Researcher: The target is a bacterial lysozyme: MIKTFLAALSLWNAPAAPCDGDCKVTPAGIALIKHFEGYSPYPYRDAAGHWTIGYGHLMQKGGAYDEPLVGEAAQKLLEQDVASHARQADRLVRVPLWPLQFDAVASWTFNLGPGALQNSTMLKRINAGAHAEVPVQMKRWNKAGGRVLPGLVRRREAEAGFYQKARP

The starting binder is: MSDLEKALEFLINLLAKSKNGEIKNLSEDKQKELLKLLKEFAKEQGDDFDEKKVKIAKITLTGNKVTIYFKNGKIIRFRFKVDPPD

Folding the sequences together gives this model.
Amino acid sequence: MIKTFLAALSLWNAPAAPCDGDCKVTPAGIALIKHFEGYSPYPYRDAAGHWTIGYGHLMQKGGAYDEPLVGEAAQKLLEQDVASHARQADRLVRVPLWPLQFDAVASWTFNLGPGALQNSTMLKRINAGAHAEVPVQMKRWNKAGGRVLPGLVRRREAEAGFYQKARP
Amino acid sequence: MSDLEKALEFLINLLAKSKNGEIKNLSEDKQKELLKLLKEFAKEQGDDFDEKKVKIAKITLTGNKVTIYFKNGKIIRFRFKVDPPD
């Protein structure tokens, strides 16, 4: 009786398990995205002409931040945007992922979009369970205008590192 | 190619060579060329600037996002489209 009860309690404290559907980005994944997206407390236009604020948030027409977007409000908006992109990635991933693996995929998808994920060799390797191949597939996405960009190399390496550091 | 497309190509070529993703010492001639290419984009954002008077403080690259910081405190920011690999 007591040994069985203690075994049940130790299962409640077991190491993190992979998620399979309804995956969520961890605080470490949020920090990863936050690091590479940059930040603005004031509205600015991006090159496509869209009003943007915070950590890359596309402002809706009629929505306004007349005051600086700072602190907890900026963090909350980022978390909402990340959750939206993460839901799209989660719908496309059909195998269990460790939390840091999902964080890597979510950060990658936040940068490149769910369409890029859907059409990628990376997703095919993930869904085949070929996890060892995924870091190299992530890192292939490092060019703009035919040129390798150092900023993309750094981001892809960080995302690949998250994927590799997850339990096998 | 549009002036914005030329500006983006100019920035890609410049920043692809950078070690730390930052450019602080852009020559007067390159600065003038870049600002001339950005004039219509800035005008569309409601900014009208004299490219002969406005000075760039620095240019940074974070991931695929470039930010141009002006000495007057304004910024212009671009997100480069990442090329799908083959």
């Amino acid at each position: 009786m007591i040994k069985t009860f203690l075994a049940a309690l130790s299962l409640w404290n077991a190491p993190a398990a992979p998620c399979d559907g309804d995956c969520k980005v961890t605080p470490a994944g949020i920090a990863l995205i936050k690091h590479f997206e940059g930040y603005s407390p004031y509205p600015y236009r991006d090159a496509a002409g869209h009003w943007t604020i915070g950590y890359g948030h596309l402002m809706q027409k009629g929505g306004a931040y007349d005051e600086p977007l700072v602190g907890e409000a900026a963090q909350k908006l980022l978390e909402q945007d990340v959750a939206s992109h993460a839901r799209q990635a989660d719908r496309l991933v059909r195998v269990p992922l460790w939390p840091l693996q999902f964080d890597a995929v979510a950060s990658w998808t936040f940068n490149l979009g769910p369409g890029a994920l859907q059409n990628s060799t990376m997703l095919k390797r993930i869904n085949a369970g070929a996890h060892a191949e995924v870091p190299v597939q992530m890192k292939r996405w490092n060019k703009a205008g035919g040129r390798v960009l150092p900023g993309l190399v750094r981001r892809r390496e960080a995302e690949a590192g998250f994927y590799q550091k997850a339990r096998p | 190619m549009s002036d914005l497309e030329k500006a983006l190509e100019f920035l890609i070529n410049l920043l692809a060579k950078s070690k730390n993703g930052e450019i602080k010492n852009l020559s007067e001639d390159k600065q003038k060329e870049l600002l001339k290419l950005l004039k219509e984009f800035a005008k569309e954002q409601g900014d009208d600037f004299d490219e002969k008077k406005v000075k760039i403080a620095k240019i940074t690259l974070t991931g695929n996002k470039v930010t141009i910081y002006f000495k007057n405190g304004k910024i212009i920011r671009f997100r480069f489209k990442v090329d799908p690999p083959d």

Modeller: Every structure and outcome here is a computed prediction, not a measurement.

Researcher: Binder Ala16 grazes target Arg147 to Pro150, Asn20 grazes target Arg154, and Asp83 holds the target's Lys143 to Gly146 loop. Would p.Ala16Asp, p.Asn20Ser and p.Asp83Glu strengthen the grip?

Modeller: No, the predicted grip weakens. Asp16 meets target Pro150, Ser20 has no lasting contact, and Glu83 keeps the loop hydrogen bonds. No single cause stands out.

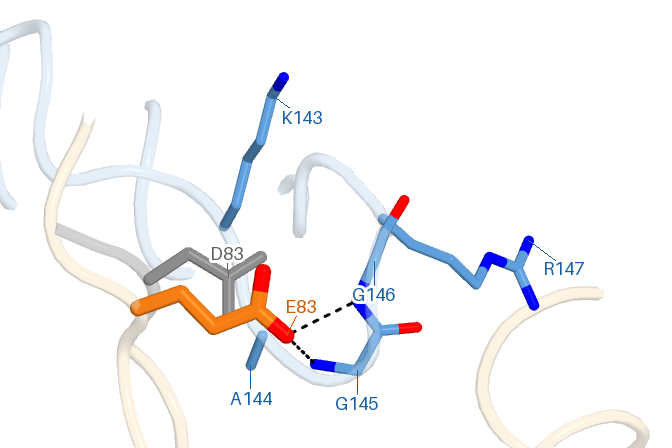
Binder p.Asp83Glu, old side chain gray and new orange, with target Lys143 to Arg147 in blue. Only one of the repeated predictions is pictured each time, with dashes for its possible hydrogen bonds; the description keeps to bonds found in a majority of the models.

Researcher: Binder Lys65 forms a salt bridge with target Glu37, and Arg77 rests on target Tyr44. Would p.Lys65Leu and p.Arg77Phe, with p.Ala16Ser, mature affinity?

Modeller: No, predicted affinity stays flat. Ser16 remains peripheral, while Leu65 and Phe77 both lie against target Tyr44, perhaps offsetting the lost bridge.

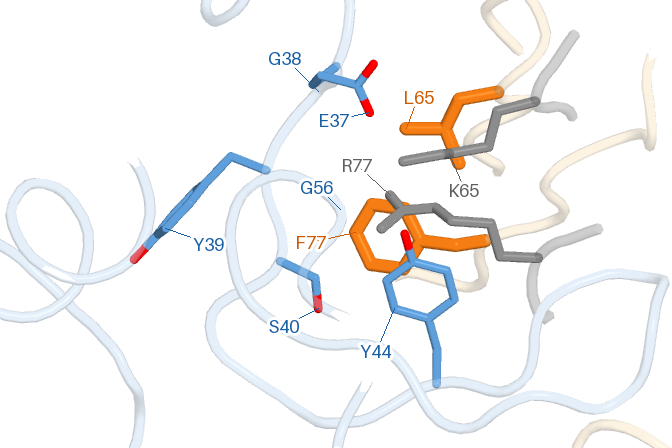
Binder p.Arg77Phe and p.Lys65Leu with target Glu37 to Ser40 and Tyr44.

Researcher: Binder Asn13 hydrogen-bonds to target Arg147, while Gln45 and Phe78 touch target Arg45 and Ala47 respectively. Could p.Asn13Trp, p.Gln45Asp and p.Phe78Tyr tighten the hold?

Modeller: No, the modelled hold stays similar. Trp13 leans on target Arg147, Asp45 disengages, and Tyr78 makes only faint contact. New contacts from binder Arg79 may compensate.

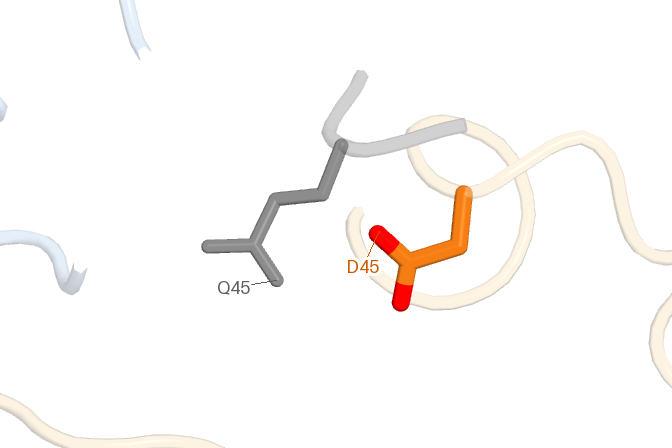
Binder p.Gln45Asp, old binder overlaid on the new pose, with no target residue near enough to draw.

Researcher: Binder Ala16 skims the target, Arg79 brushes target Asn111, and Pro85 sits against target Arg140 and Trp141. Are p.Ala16Leu, p.Arg79Ile and p.Pro85Lys an improvement or a regression?

Modeller: A large predicted regression. Leu16 gains packing, but binder Pro84 leaves target Trp141. Lys85 also approaches target Lys143, so repulsion may contribute.

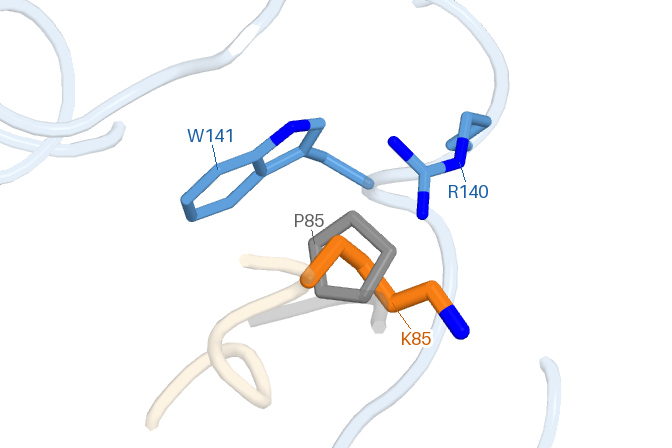
Binder p.Pro85Lys with target Arg140 and Trp141.

Researcher: With only p.Arg79Lys, at that light contact with target Asn111, would the binder hold more firmly?

Modeller: No, it is predicted to hold about as firmly. Lys79 keeps the charge and merely grazes target Ala47 and Asn111, so probably little is at stake.

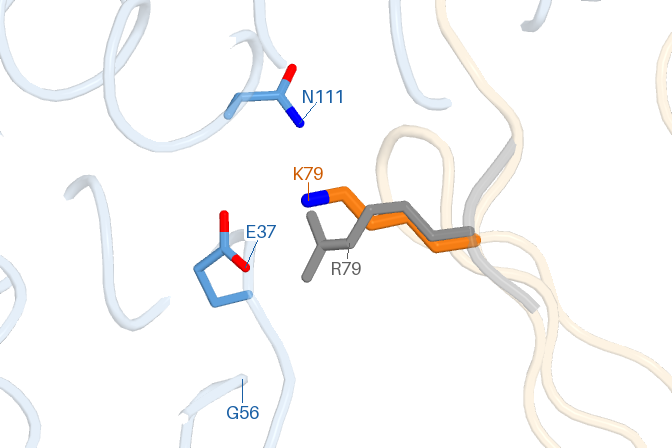
Binder p.Arg79Lys with target Glu37, Gly56 and Asn111.

Researcher: Binder Leu61 lies against target Leu149 and Gly151. Would p.Leu61Ser strengthen the grip?

Modeller: Yes, predicted binding strengthens, and this mutant becomes the current lead. Ser61 makes no stable contact, but binder Thr62 gains a hydrogen bond to target Phe36's backbone. Although binder Gly63 loses one, removing bulk may let the strand settle better.

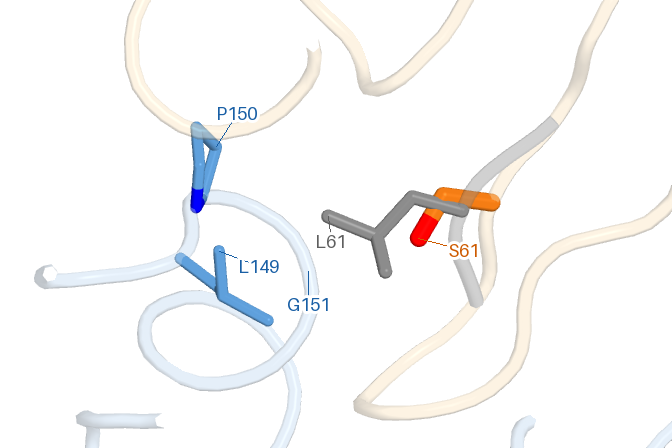
Binder p.Leu61Ser with target Leu149, Pro150 and Gly151.

Researcher: Binder Lys17 skims target Arg147, Asn64 hydrogen-bonds to target Asn111 and touches Leu152, and binder Arg79 is now unengaged. Would p.Lys17Val, p.Asn64Lys and p.Arg79Lys mature affinity?

Modeller: No, predicted affinity erodes. Val17 stays marginal and Lys79 pairs with target Asp46, but Lys64 loses the hydrogen bond and the target Leu152 contact, which may cost more.

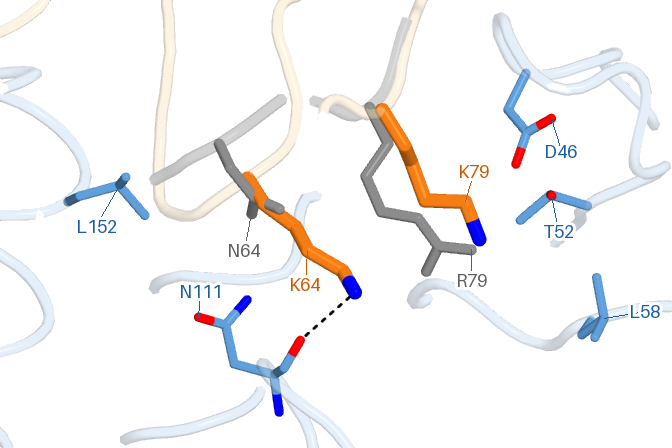
Binder p.Asn64Lys and p.Arg79Lys with target Asp46, Asn111 and Leu152.

Researcher: Binder Asn13 and Ala16 contact target Arg147, and Thr62 bonds to target Phe36's backbone. Could p.Asn13Lys, p.Ala16Ser and p.Thr62Ile tighten the hold?

Modeller: Yes, the modelled hold is tighter, and all three join the current lead. Lys13 and Ser16 rest on target Arg147, despite the lysine's like charge. Ile62 covers target His35 and Phe36; nonpolar packing against those rings plausibly helps, though no mutation is isolated.

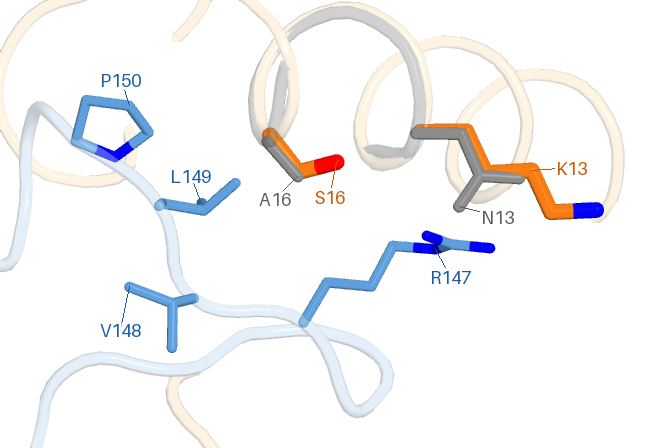
Binder p.Ala16Ser and p.Asn13Lys with target Arg147 to Pro150.

Researcher: Binder Lys19 has no steady partner, while Pro84 and Pro85 touch target Trp141. Are p.Lys19Glu, p.Pro84Glu and p.Pro85Ala an improvement or a regression?

Modeller: A predicted improvement, making this the current lead. Glu19 brushes target Arg154, the tail stays on target Trp141, and Ala85's backbone bonds to target Arg140. Added negative charge and a more pliable tail may suit this basic surface.

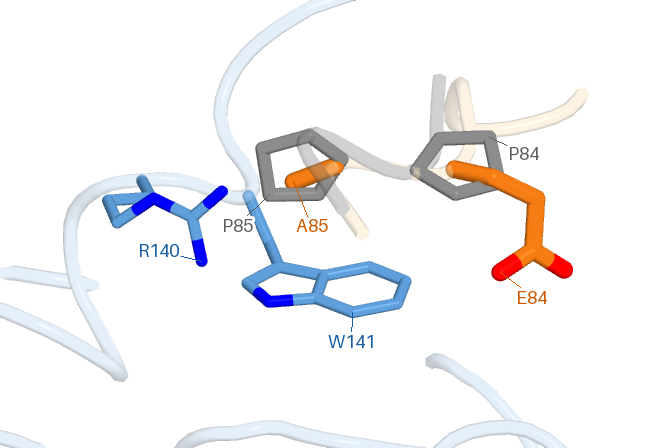
Binder p.Pro85Ala and p.Pro84Glu with target Arg140 and Trp141.

Researcher: Binder Phe41 touches target Arg45, Asn64 meets target Asn111 and Leu152, and Asp83 holds the target's Lys143 loop. With p.Phe41Tyr, p.Asn64Ser and p.Asp83Glu, would the binder hold more firmly?

Modeller: No, far less firmly in the prediction. Tyr41 gains hydrogen bonds to the target backbone, but Ser64 loses target Leu152 and binder Ile62 leaves target His35. That lost packing may contribute.

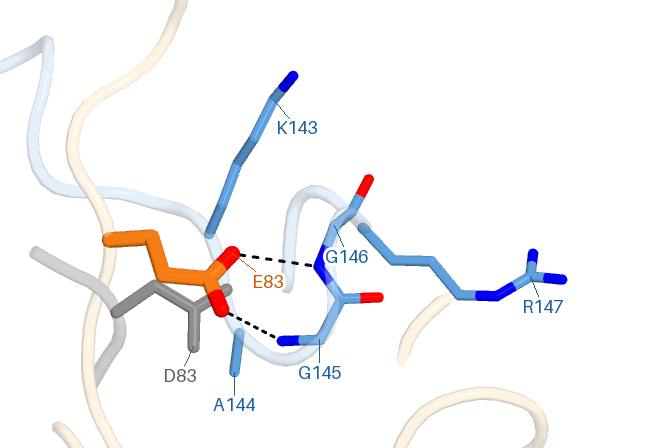
Binder p.Asp83Glu with target Lys143 to Arg147.

Researcher: Binder Glu5 grazes target Ala47, Glu19 grazes target Arg154, and Arg79 now engages target Tyr44, Arg45, Asp46 and Thr52. Would p.Glu5Tyr, p.Glu19Asp and p.Arg79Lys strengthen the grip?

Modeller: No, the computed grip weakens. Tyr5 settles on target Ala47, Asp19 disengages, and Lys79 lacks the salt bridge to target Asp46. Arginine may matter more now that this position is engaged.

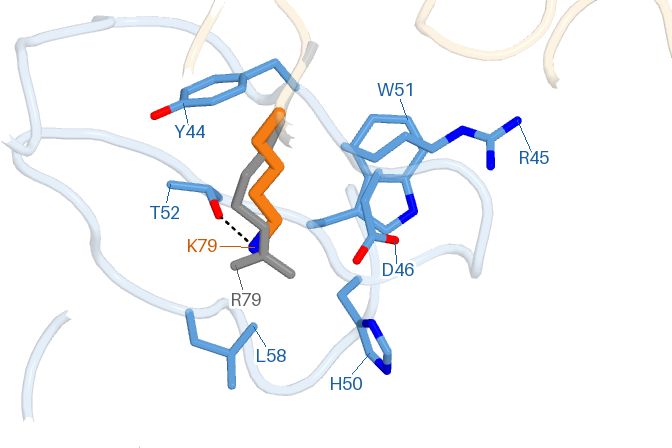
Binder p.Arg79Lys with target Tyr44, Arg45, Asp46 and Thr52.

Researcher: Binder Arg77 touches target Ser40 and Tyr44, Asp83 the target's Lys143 loop, and Glu84 target Trp141. Would p.Arg77Thr, p.Asp83Glu and p.Glu84Val mature affinity?

Modeller: No, predicted affinity erodes. Thr77 trades target Ser40 for a backbone bond to Ala47, and Val84 adds target Arg140. The whole binder shifts, obscuring the cause.

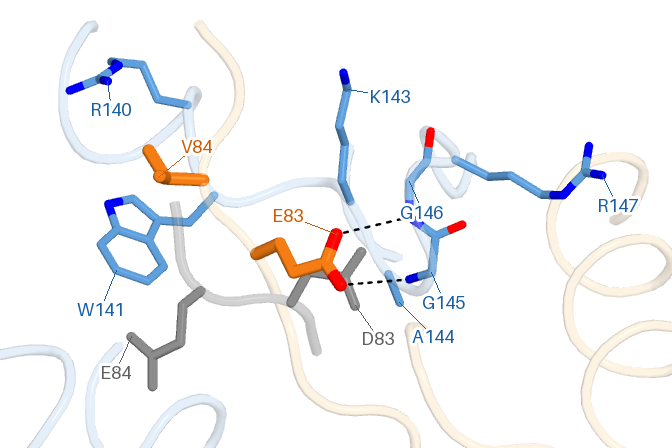
Binder p.Asp83Glu and p.Glu84Val with target Arg140, Trp141 and Lys143 to Arg147.

Researcher: Could p.Arg77Tyr alone, at that contact with target Ser40 and Tyr44, tighten the hold?

Modeller: No, the modelled hold loosens. Tyr77 keeps both partners, but binder Lys65 loses its bridge to target Glu37, and binder Arg79 leaves target Tyr44. The ring may unsettle its neighbours.

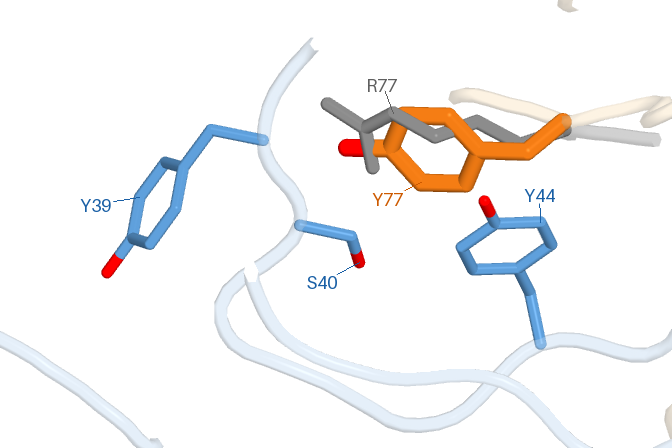
Binder p.Arg77Tyr with target Tyr39, Ser40 and Tyr44.

Researcher: Binder Leu4 only just reaches target Arg45. Is p.Leu4Glu an improvement or a regression?

Modeller: A predicted regression. Glu4 forms a salt bridge with target Arg45, but binder Arg79 loses target Tyr44 and Thr52. The new pair may disturb a more valuable network.

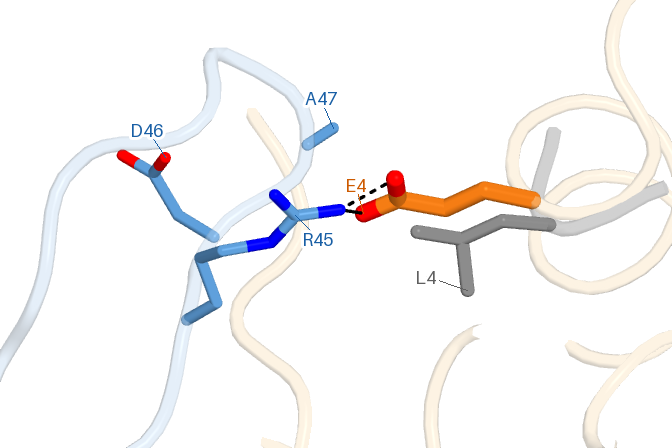
Binder p.Leu4Glu with target Arg45, Asp46 and Ala47.

Researcher: Binder Asp83 hydrogen-bonds to the backbone of target Lys143, Gly145 and Gly146. With p.Asp83Glu alone, would the binder hold more firmly?

Modeller: No, it is predicted to hold less firmly. Glu83 keeps those bonds, but binder Asn20, Lys65 and Arg79 lose contacts. Accommodating the extra methylene may displace the binder elsewhere.

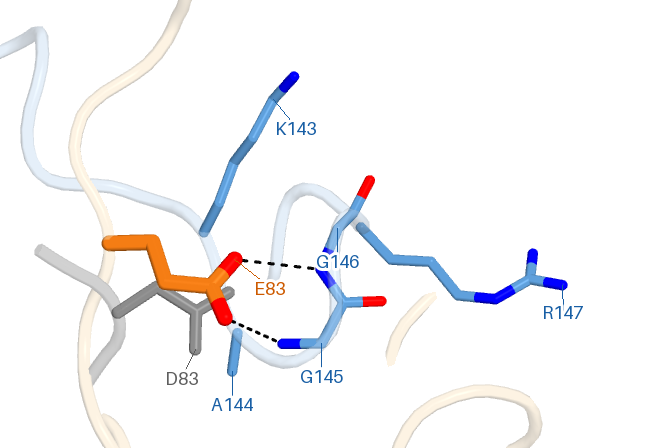
Binder p.Asp83Glu with target Lys143 to Arg147.

Researcher: Binder Asn64 bonds to target Asn111, and Lys65 pairs with target Glu37. Would p.Asn64Ser and p.Lys65Met, alongside p.Asp83Glu at the loop, strengthen the grip?

Modeller: No, the predicted grip weakens greatly. Glu83 still holds the loop, but Ser64 loses the hydrogen bond and Met65 the salt bridge. These losses probably compound the cost of p.Asp83Glu.

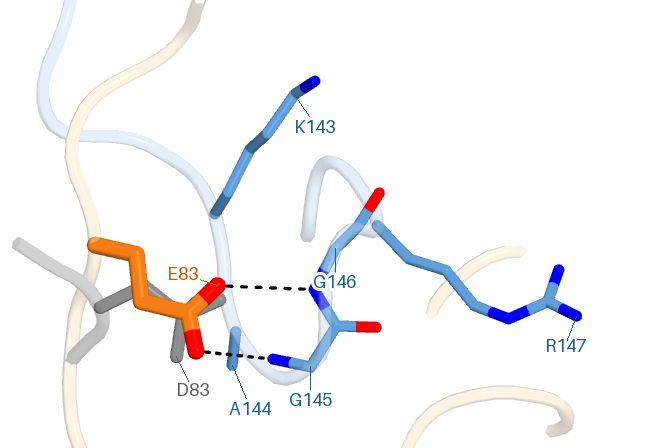
Binder p.Asp83Glu with target Lys143 to Arg147.

Researcher: Binder Glu19 skims target Arg154, Arg79 bridges to target Asp46, and Ala85 bonds to target Arg140. Would p.Glu19Lys, p.Arg79Ile and p.Ala85Leu mature affinity?

Modeller: No, predicted affinity erodes sharply. Lys19 disengages, Leu85 loses the backbone bond, and Ile79 puts a nonpolar group against target Asp46. The lost polar interactions are a plausible cause.

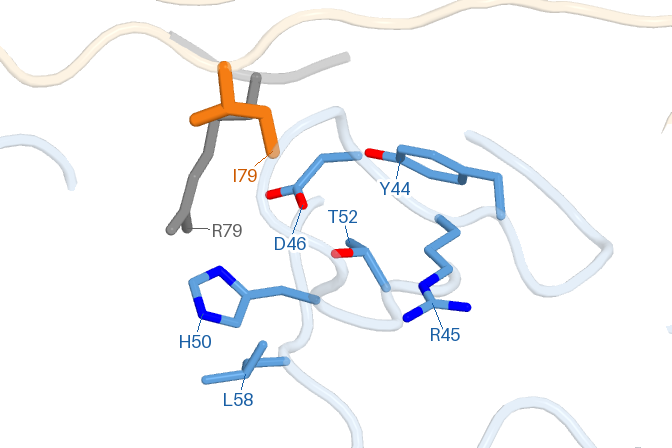
Binder p.Arg79Ile with target Tyr44, Arg45, Asp46 and Thr52.

Researcher: Which design is best overall?

Modeller: The current lead, carrying p.Asn13Lys, p.Ala16Ser, p.Lys19Glu, p.Leu61Ser, p.Thr62Ile, p.Pro84Glu and p.Pro85Ala. Its predicted binding is far better than the start's, with a confidently modelled interface.

Its sequence is: MSDLEKALEFLIKLLSKSENGEIKNLSEDKQKELLKLLKEFAKEQGDDFDEKKVKIAKITSIGNKVTIYFKNGKIIRFRFKVDEAD

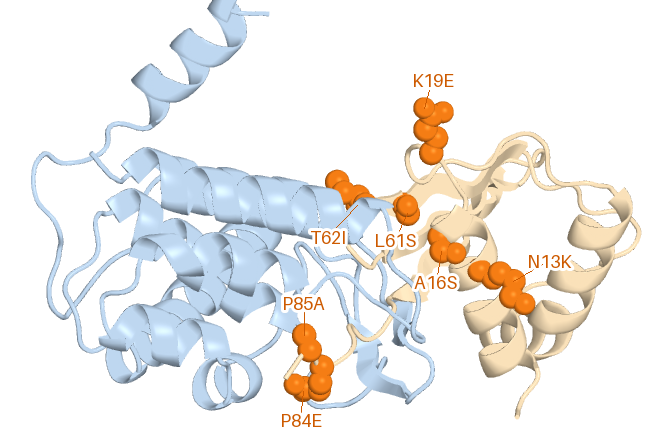
The final complex, target pale blue and binder pale orange, with mutated side chains as orange spheres.

Researcher: What does this target want from a binder?

Modeller: The predictions favor a short acidic Asp83 against the target's Lys143 to Gly146 loop, a small Ser61, and arginine over tyrosine at 77, each supported by a single mutation.

Combined mutants suggest nonpolar Ile62 on target His35 and Phe36, Asn64's amide at target Asn111, Arg79 paired with target Asp46, and a Glu84 and Ala85 tail along target Arg140 and Trp141. Unmutated binder Ile12, Phe80 and Val82 supply hydrophobic packing.

The predictions disfavor glutamate at binder positions 4 and 83 and, less certainly, replacing Asn64, isoleucine at 79, or long side chains at 85. An added contact can be a poor trade when it disturbs those already in place.